The target is a Uma2 family endonuclease from Selenomonadaceae.

Target sequence: MYAIQEDPKIELIQGREIAMSPASIKHILIQRNLSGILWQFLRGKKCQVLTEAEVIFDEDNHFIPDLIVVCDPDKIKKNNIDGAPDFIVEVLSPSTHRRDITIKKEIYEKYGVKEYWIISPKDEAIEVYILRNGKYELDNIYHHFDEEDWAALSKSEKAEQQLSLKISLYDDLEIQVKEIFE

Starting minibinder sequence: SLEELKARLEELKAFAESLIEATEDNDDGEARRFRKRMLRIIYILSLAIVKVERLIEEEEARRRQ

Predicted complex (target, then binder):
């Protein structure tokens, strides 16, 4: 009897094989929290939320986003998603290369991913990009503040904060930012 | 010019990004709050850059007519 050691998952980014790093606990919690919120909301609805599913955009671009929402059932294959999901979330890790972030964003834009979030566990920030006229526009950046950080904000800084956000696909789902990061 | 305005906004955005990078290893509450303020500035600059880009596109479209 031998111990099974899992191989790292591999992304193909413009033809280059990139091994995925192990996720930190905070990364895992953010992914779980968002997945749980979406799973609960999507029960009985058309769209599927998936974590760590392989998405095949073309022969050179096979990505494994932390979280996706797919509304077209024809895209869901046995072992992968064929084509662009409607919504993608990437949670940053220490090994994330800026070049790969830029390339992934360009590919998502090219293939028509309607909304894309980049989540920083370290800075507790969510960058929201929305596809408008074929181009991503930065719609907002949301922050979570723990009790200490919140108390240190001025009155005007507190007034500027948006403590909840919505996904453009669902105008009846409001997500508290703290629920993603706690 | 609109192109010069865009370039200056992009320089300011890049500078704010560099301040985030320069402080990334500091986990003090003050440093974290500083980086969050820089991210807010980056957001505002990004909105301004998009608006300027649209104005440039409109100006180019007018010249082609």
């Amino acid at each position: 009897m031998y111990a099974i050691q899992e191989d790292p998952k591999i992304e193909l980014i413009q033809g280059r094989e990139i091994a995925m790093s192990p996720a930190s606990i905070k990364h895992i919690l953010i992914q779980r929290n968002l997945s749980g919120i979406l799973w609960q909301f999507l029960r009985g609805k058309k769209c599927q939320v998936l974590t760590e599913a392989e998405v095949i955009f073309d022969e050179d671009n096979h990505f494994i986003p932390d979280l996706i929402v797919v509304c077209d059932p024809d895209k869901i294959k046995k072992n992968n998603i064929d084509g662009a999901p409607d919504f993608i979330v990437e949670v940053l890790s220490p090994s994330t290369h800026r070049r790969d972030i830029t390339i992934k964003k360009e590919i998502y834009e090219k293939y028509g991913v309607k909304e894309y979030w980049i989540i920083s566990p370290k800075d507790e920030a969510i960058e929201v990009y929305i596809l408008r006229n074929g181009k991503y526009e930065l719609d907002n950046i949301y922050h979570h503040f723990d009790e200490e950080d919140w108390a240190a904000l001025s009155k005007s800084e507190k007034a500027e904060q948006q403590l909840s956000l919505k996904i453009s696909l669902y105008d009846d789902l409001e997500i508290q930012v703290k629920e993603i990061f706690e | 010019s609109l192109e010069e305005l865009k370039a200056r906004l992009e320089e300011l955005k890049a500078f704010a990004e560099s301040l985030i990078e320069a402080t990334e290893d500091n986990d003090d509450g003050e440093a974290r709050r500083f980086r969050k303020r820089m991210l807010r500035i980056i957001y505002i600059l990004s909105l301004a850059i998009v608006k300027v880009e649209r104005l440039i596109e409109e100006e180019e479209a007018r010249r082609r007519q």

All structures and effects on binding described here are computed predictions, not laboratory measurements.

The first candidate carries E21N in binder helix 1, where Glu21 grazes target Arg98. It is predicted to engage the target about as strongly as the starting design, which remains the current lead. Asn21 is equally peripheral, suggesting that charge matters little here.

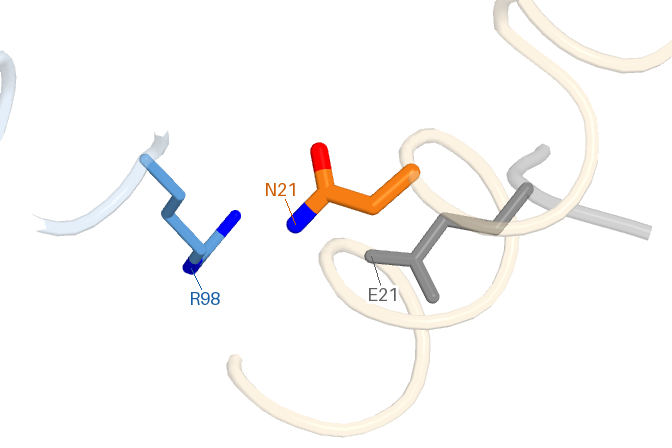
E21N beside target Arg98, with the old side chain in gray, the new one in orange and target residues in blue. These views use one predicted model apiece and draw its polar contacts as dashes; the discussion ignores those that don't recur across predictions.

S46T alters a helix 2 serine that rests against target Leu138. The change is expected to leave the complex about as stable, and is not kept. The candidate cannot be placed reliably, so the contacts of Thr46 are unknown.

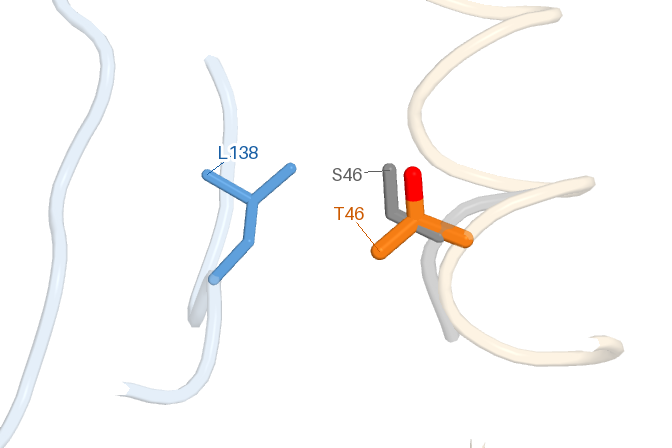
S46T with target Leu138.

R40G removes a helix 2 side chain that brushes target Asn140, Ile141, His143 and Glu160. The binding prediction is essentially no change, and the current lead stands. Gly40 makes no lasting contact, while binder Lys36 trades its salt bridge to target Asp149 for a hydrogen bond to the target's Asp123 backbone. Arg40 apparently contributes little in this design.

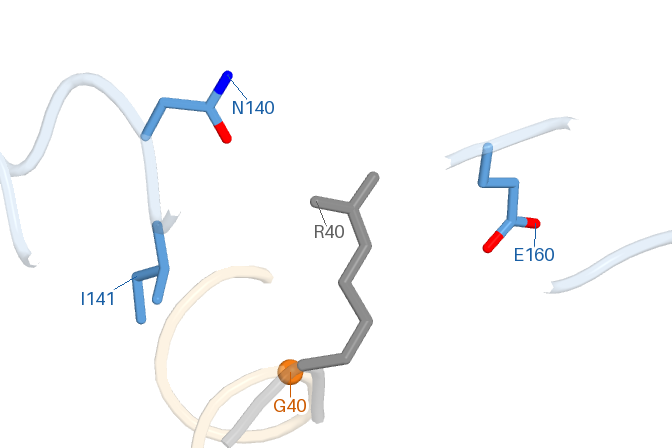
R40G with target Asn140, Ile141 and Glu160.

G29V, R33F and R35Y come together in helix 2. Binder Gly29 skims target Asp149, Arg33 pairs with that aspartate and lies against target Ala152, and Arg35 pairs with target Asp123. Predicted affinity weakens, and the set is dropped. No reliable placement emerges; losing positive charges opposite aspartates is a plausible cause, but no change is isolated.

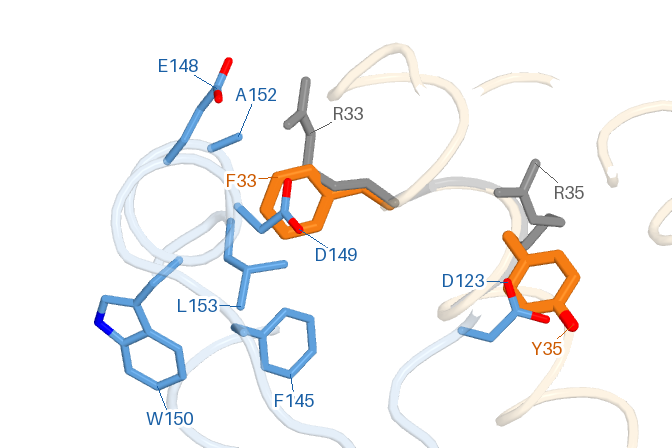
R35Y and R33F, superimposed on the earlier design's pose, with target residues including Asp123, Asp149 and Ala152.

K36H replaces a helix 2 lysine that, on the target, contacts His143 and Phe145, hydrogen-bonds to the His144 backbone and pairs with Asp149. This candidate is predicted to engage the target more strongly and becomes the current lead. His36 keeps the packing and hydrogen-bonds instead to the backbone of target Asp123. Its compact ring may suit the aromatic neighbours well enough to outweigh the lost salt bridge.

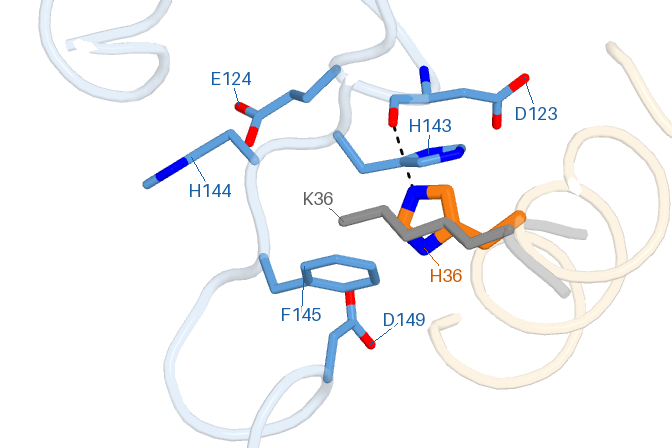
K36H with target residues including Asp123, His143, Phe145 and Asp149.

Y43L alters a helix 2 tyrosine lying across target strand residues Leu138, Asn140 and Ile141. The change is expected to strengthen the complex and is carried forward. Leu43 touches the same residues, so the gain may reflect a better fit of its smaller aliphatic side chain on this largely nonpolar patch.

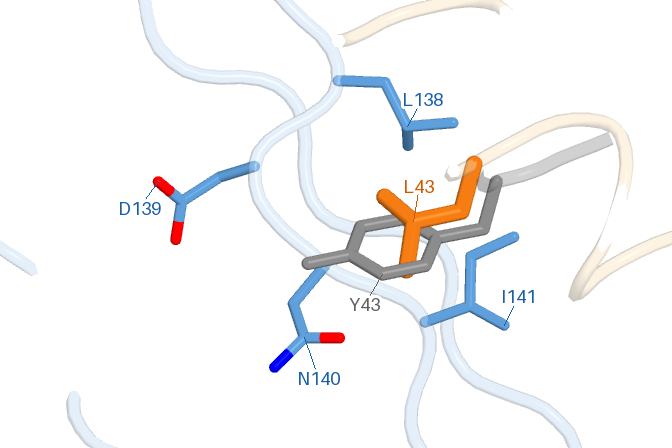
Y43L with target Leu138, Asp139, Asn140 and Ile141.

R35K, L39F and L43V are combined in helix 2, where Arg35 pairs with target Asp123, Leu39 contacts target Ile141 and His143, and Leu43 covers the strand patch. The binding prediction is a loss, so none is kept. Lys35 retains the salt bridge, Phe39 also reaches Asp123, and Val43 loses target Leu138. Binder His36 and Arg40 gain hydrogen bonds to target Gln161 and Asn140, respectively, while binder Asp27 and Arg33 lose salt bridges to target Lys122 and Asp149. The cost could lie in several of these shifts.

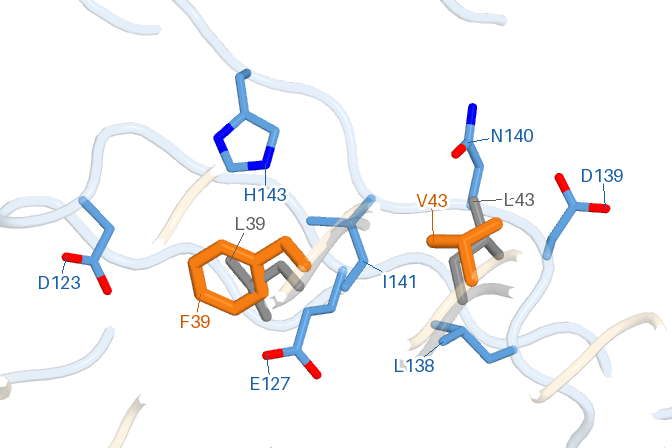
L39F and L43V with target residues including Asp123, Leu138, Ile141 and His143.

R32N replaces a helix 2 arginine that forms a salt bridge with target Asp149. Predicted affinity falls sharply, and the current lead stays. Asn32 only grazes target Asp123, and binder Arg33 no longer rests on target Ala152. A short, neutral amide probably lacks the reach and charge that this acidic loop favors.

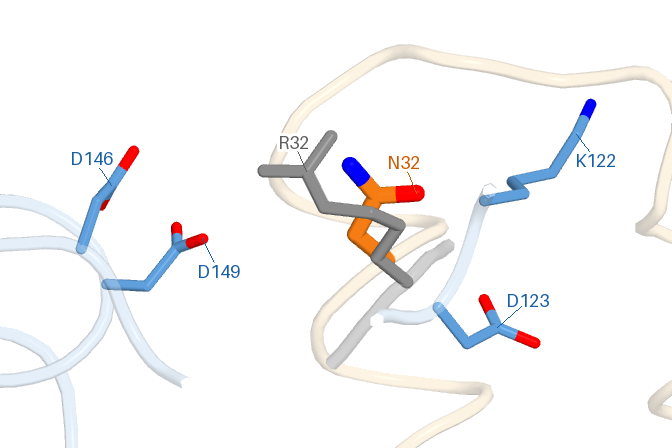
R32N with target Lys122, Asp123, Asp146 and Asp149.

I20W in helix 1 accompanies L39V and R40K in helix 2. Ile20 has no persistent target contact, Leu39 lies against target Ile141 and His143, and Arg40 now pairs with target Glu160. The candidate is predicted to engage the target far less strongly than the current lead and is discarded. Its placement is uncertain, so contacts cannot explain the drop.

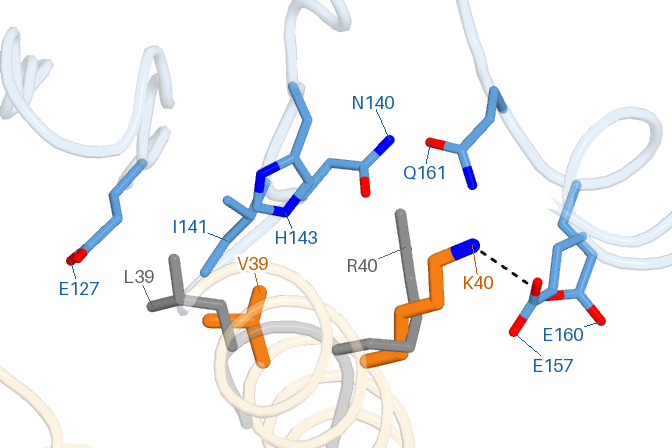
L39V and R40K with target residues including Ile141, His143 and Glu160.

F15Y and E17N alter helix 1 residues without stable target contacts, while E24R alters a loop residue whose backbone hydrogen-bonds to target Lys122. Together they are expected to leave the complex much as it is, and are not adopted. Tyr15 and Asn17 stay off the interface, and Arg24 preserves the backbone bond, which probably explains the tolerance.

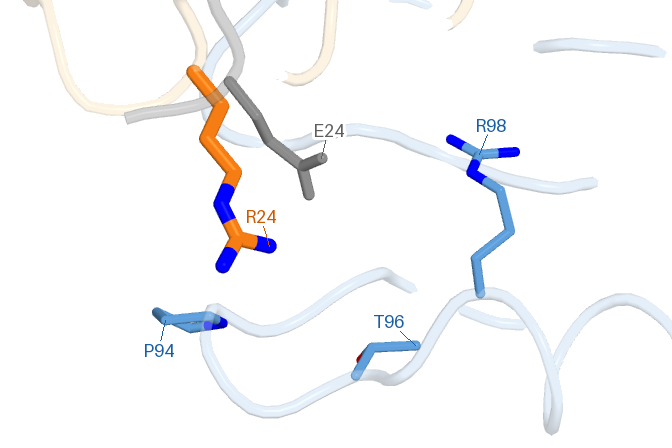
E24R with target Pro94, Thr96 and Arg98.

D27W, R32W and H36W put tryptophans into the binder's loop and helix 2. Asp27 pairs with target Lys122, Arg32 pairs with target Asp149, and His36 contacts target Asp123, His143 and Phe145. The binding prediction is a large loss, and the set is rejected. There is no dependable model of the new contacts, but both lost charges and added bulk could contribute.

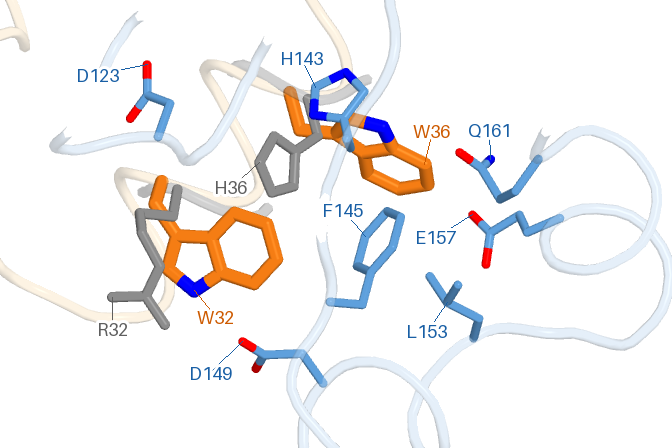
H36W and R32W with target residues including Asp123, His143, Phe145 and Asp149.

R35K, now alone, replaces the helix 2 arginine that lies against target Asp123 in a salt bridge. Predicted affinity weakens greatly, and Arg35 stays. Lys35 cannot be positioned with confidence, but since charge is conserved, arginine's reach or broad guanidinium group may matter. The contacts do not establish why the earlier combination containing R35K suffers less.

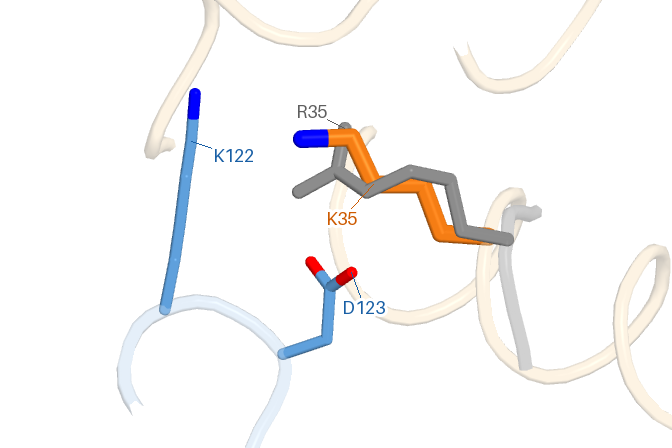
R35K with target Lys122 and Asp123.

E24Q, L39F and L43G alter the loop residue bonded to target Lys122 and the helix 2 leucines that meet at target Ile141. This candidate is predicted to engage the target less strongly than the current lead and is set aside. Gln24 keeps the backbone bond and Phe39 adds contact with target Asp123 and Ala125, but Gly43 scarcely reaches target Leu138 and Ile141. Lost packing at position 43 is a likely cause, though it is not tested separately.

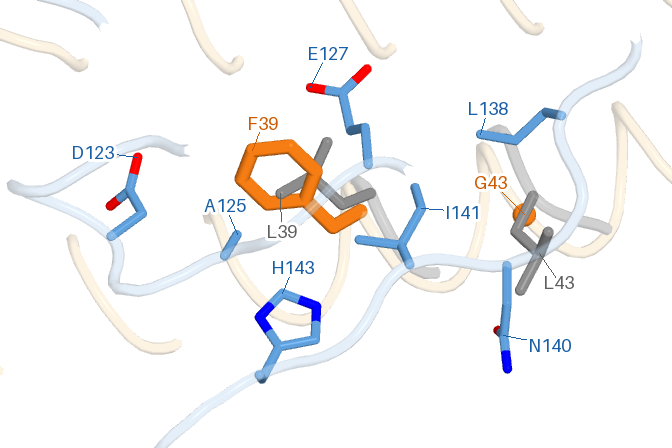
L39F and L43G with target residues including Ala125, Leu138, Ile141 and His143.

I42Q replaces a helix 2 isoleucine in marginal contact with target Leu138. The change is expected to weaken the complex and is not retained. Gln42 only brushes target Ile141. Such light contacts explain little, although a polar amide may be unfavorable beside the nonpolar patch.

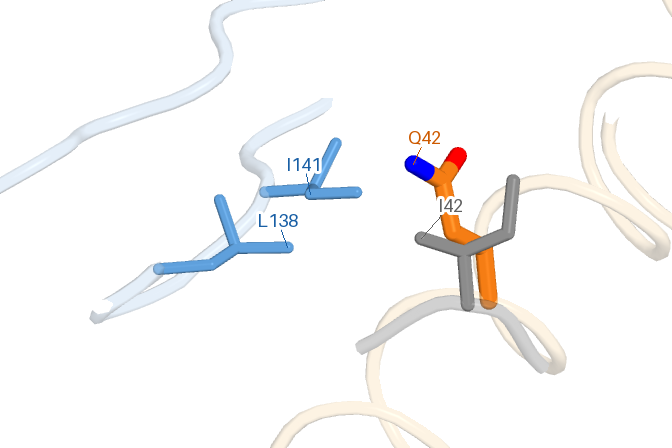
I42Q with target Leu138 and Ile141.

L39R replaces the helix 2 leucine resting on target Ile141 and His143. The binding prediction is a gain, making this candidate the current lead. Arg39 lies along target Asp123, Ala125 and Ile141 and forms salt bridges with target Asp123 and Glu127. Its hydrocarbon stem probably preserves packing while its charged tip pairs with acids that leucine cannot use.

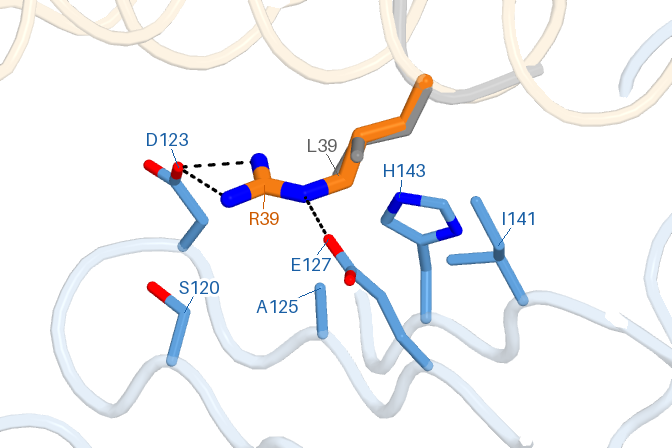
L39R with target residues including Asp123, Ala125, Glu127 and Ile141.

E24R and N26D in the binder loop accompany L47K in helix 2. Glu24 bonds through its backbone to target Lys122, Asn26 has no regular partner, and Leu47 skims target Leu138. Predicted affinity improves, and all three changes are kept. Arg24 retains its bond and adds one to the backbone of target Pro94, Asp26 lightly touches Lys122, and Lys47 hydrogen-bonds to the backbone of target Asp139. The new bonds may help, but credit cannot be divided, and E24R also appears in an earlier neutral combination.

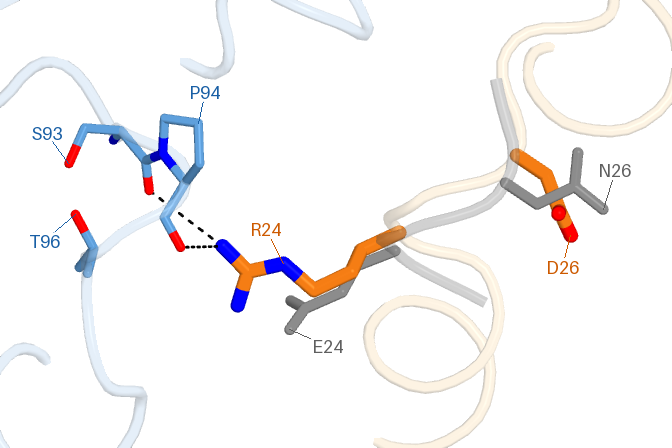
E24R and N26D with target Ser93, Pro94 and Thr96.

This candidate is the best overall, combining E24R, N26D, K36H, L39R, Y43L and L47K. It is predicted to bind far better than the starting design, with a confidently modelled interface.

Final sequence: SLEELKARLEELKAFAESLIEATRDDDDGEARRFRHRMRRIILILSKAIVKVERLIEEEEARRRQ

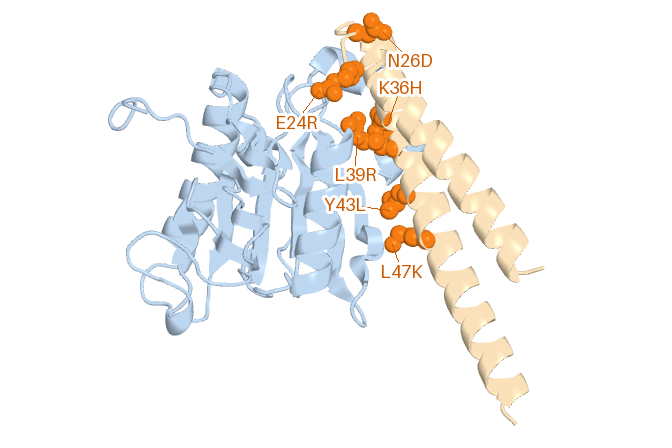
The final complex, with the target in pale blue, the binder in pale orange and side chains that differ from the start as orange spheres.

The predictions favor a positively charged helix 2 facing the target's acidic surface. Binder Arg32 and Arg33 pair with target Asp149, Arg35 with target Asp123, Arg37 with target Glu157, Arg39 with target Asp123 and Glu127, and Arg40 with target Glu160. Single changes support arginine most clearly at positions 32, 35 and 39, whereas Arg40 appears dispensable in the starting design.

Alongside these charges, the predictions favor histidine at binder position 36 against target His143 and Phe145, leucine at 43 against the target strand around Leu138, and isoleucine over glutamine at 42. At the edges, binder Asp27 pairs with target Lys122, and long basic side chains at 24 and 47 reach the target backbone. The predictions argue against shortening Arg32 or Arg35 and, on evidence from combined changes only, against shrinking Leu43 or replacing the charged contact residues with bulky aromatics.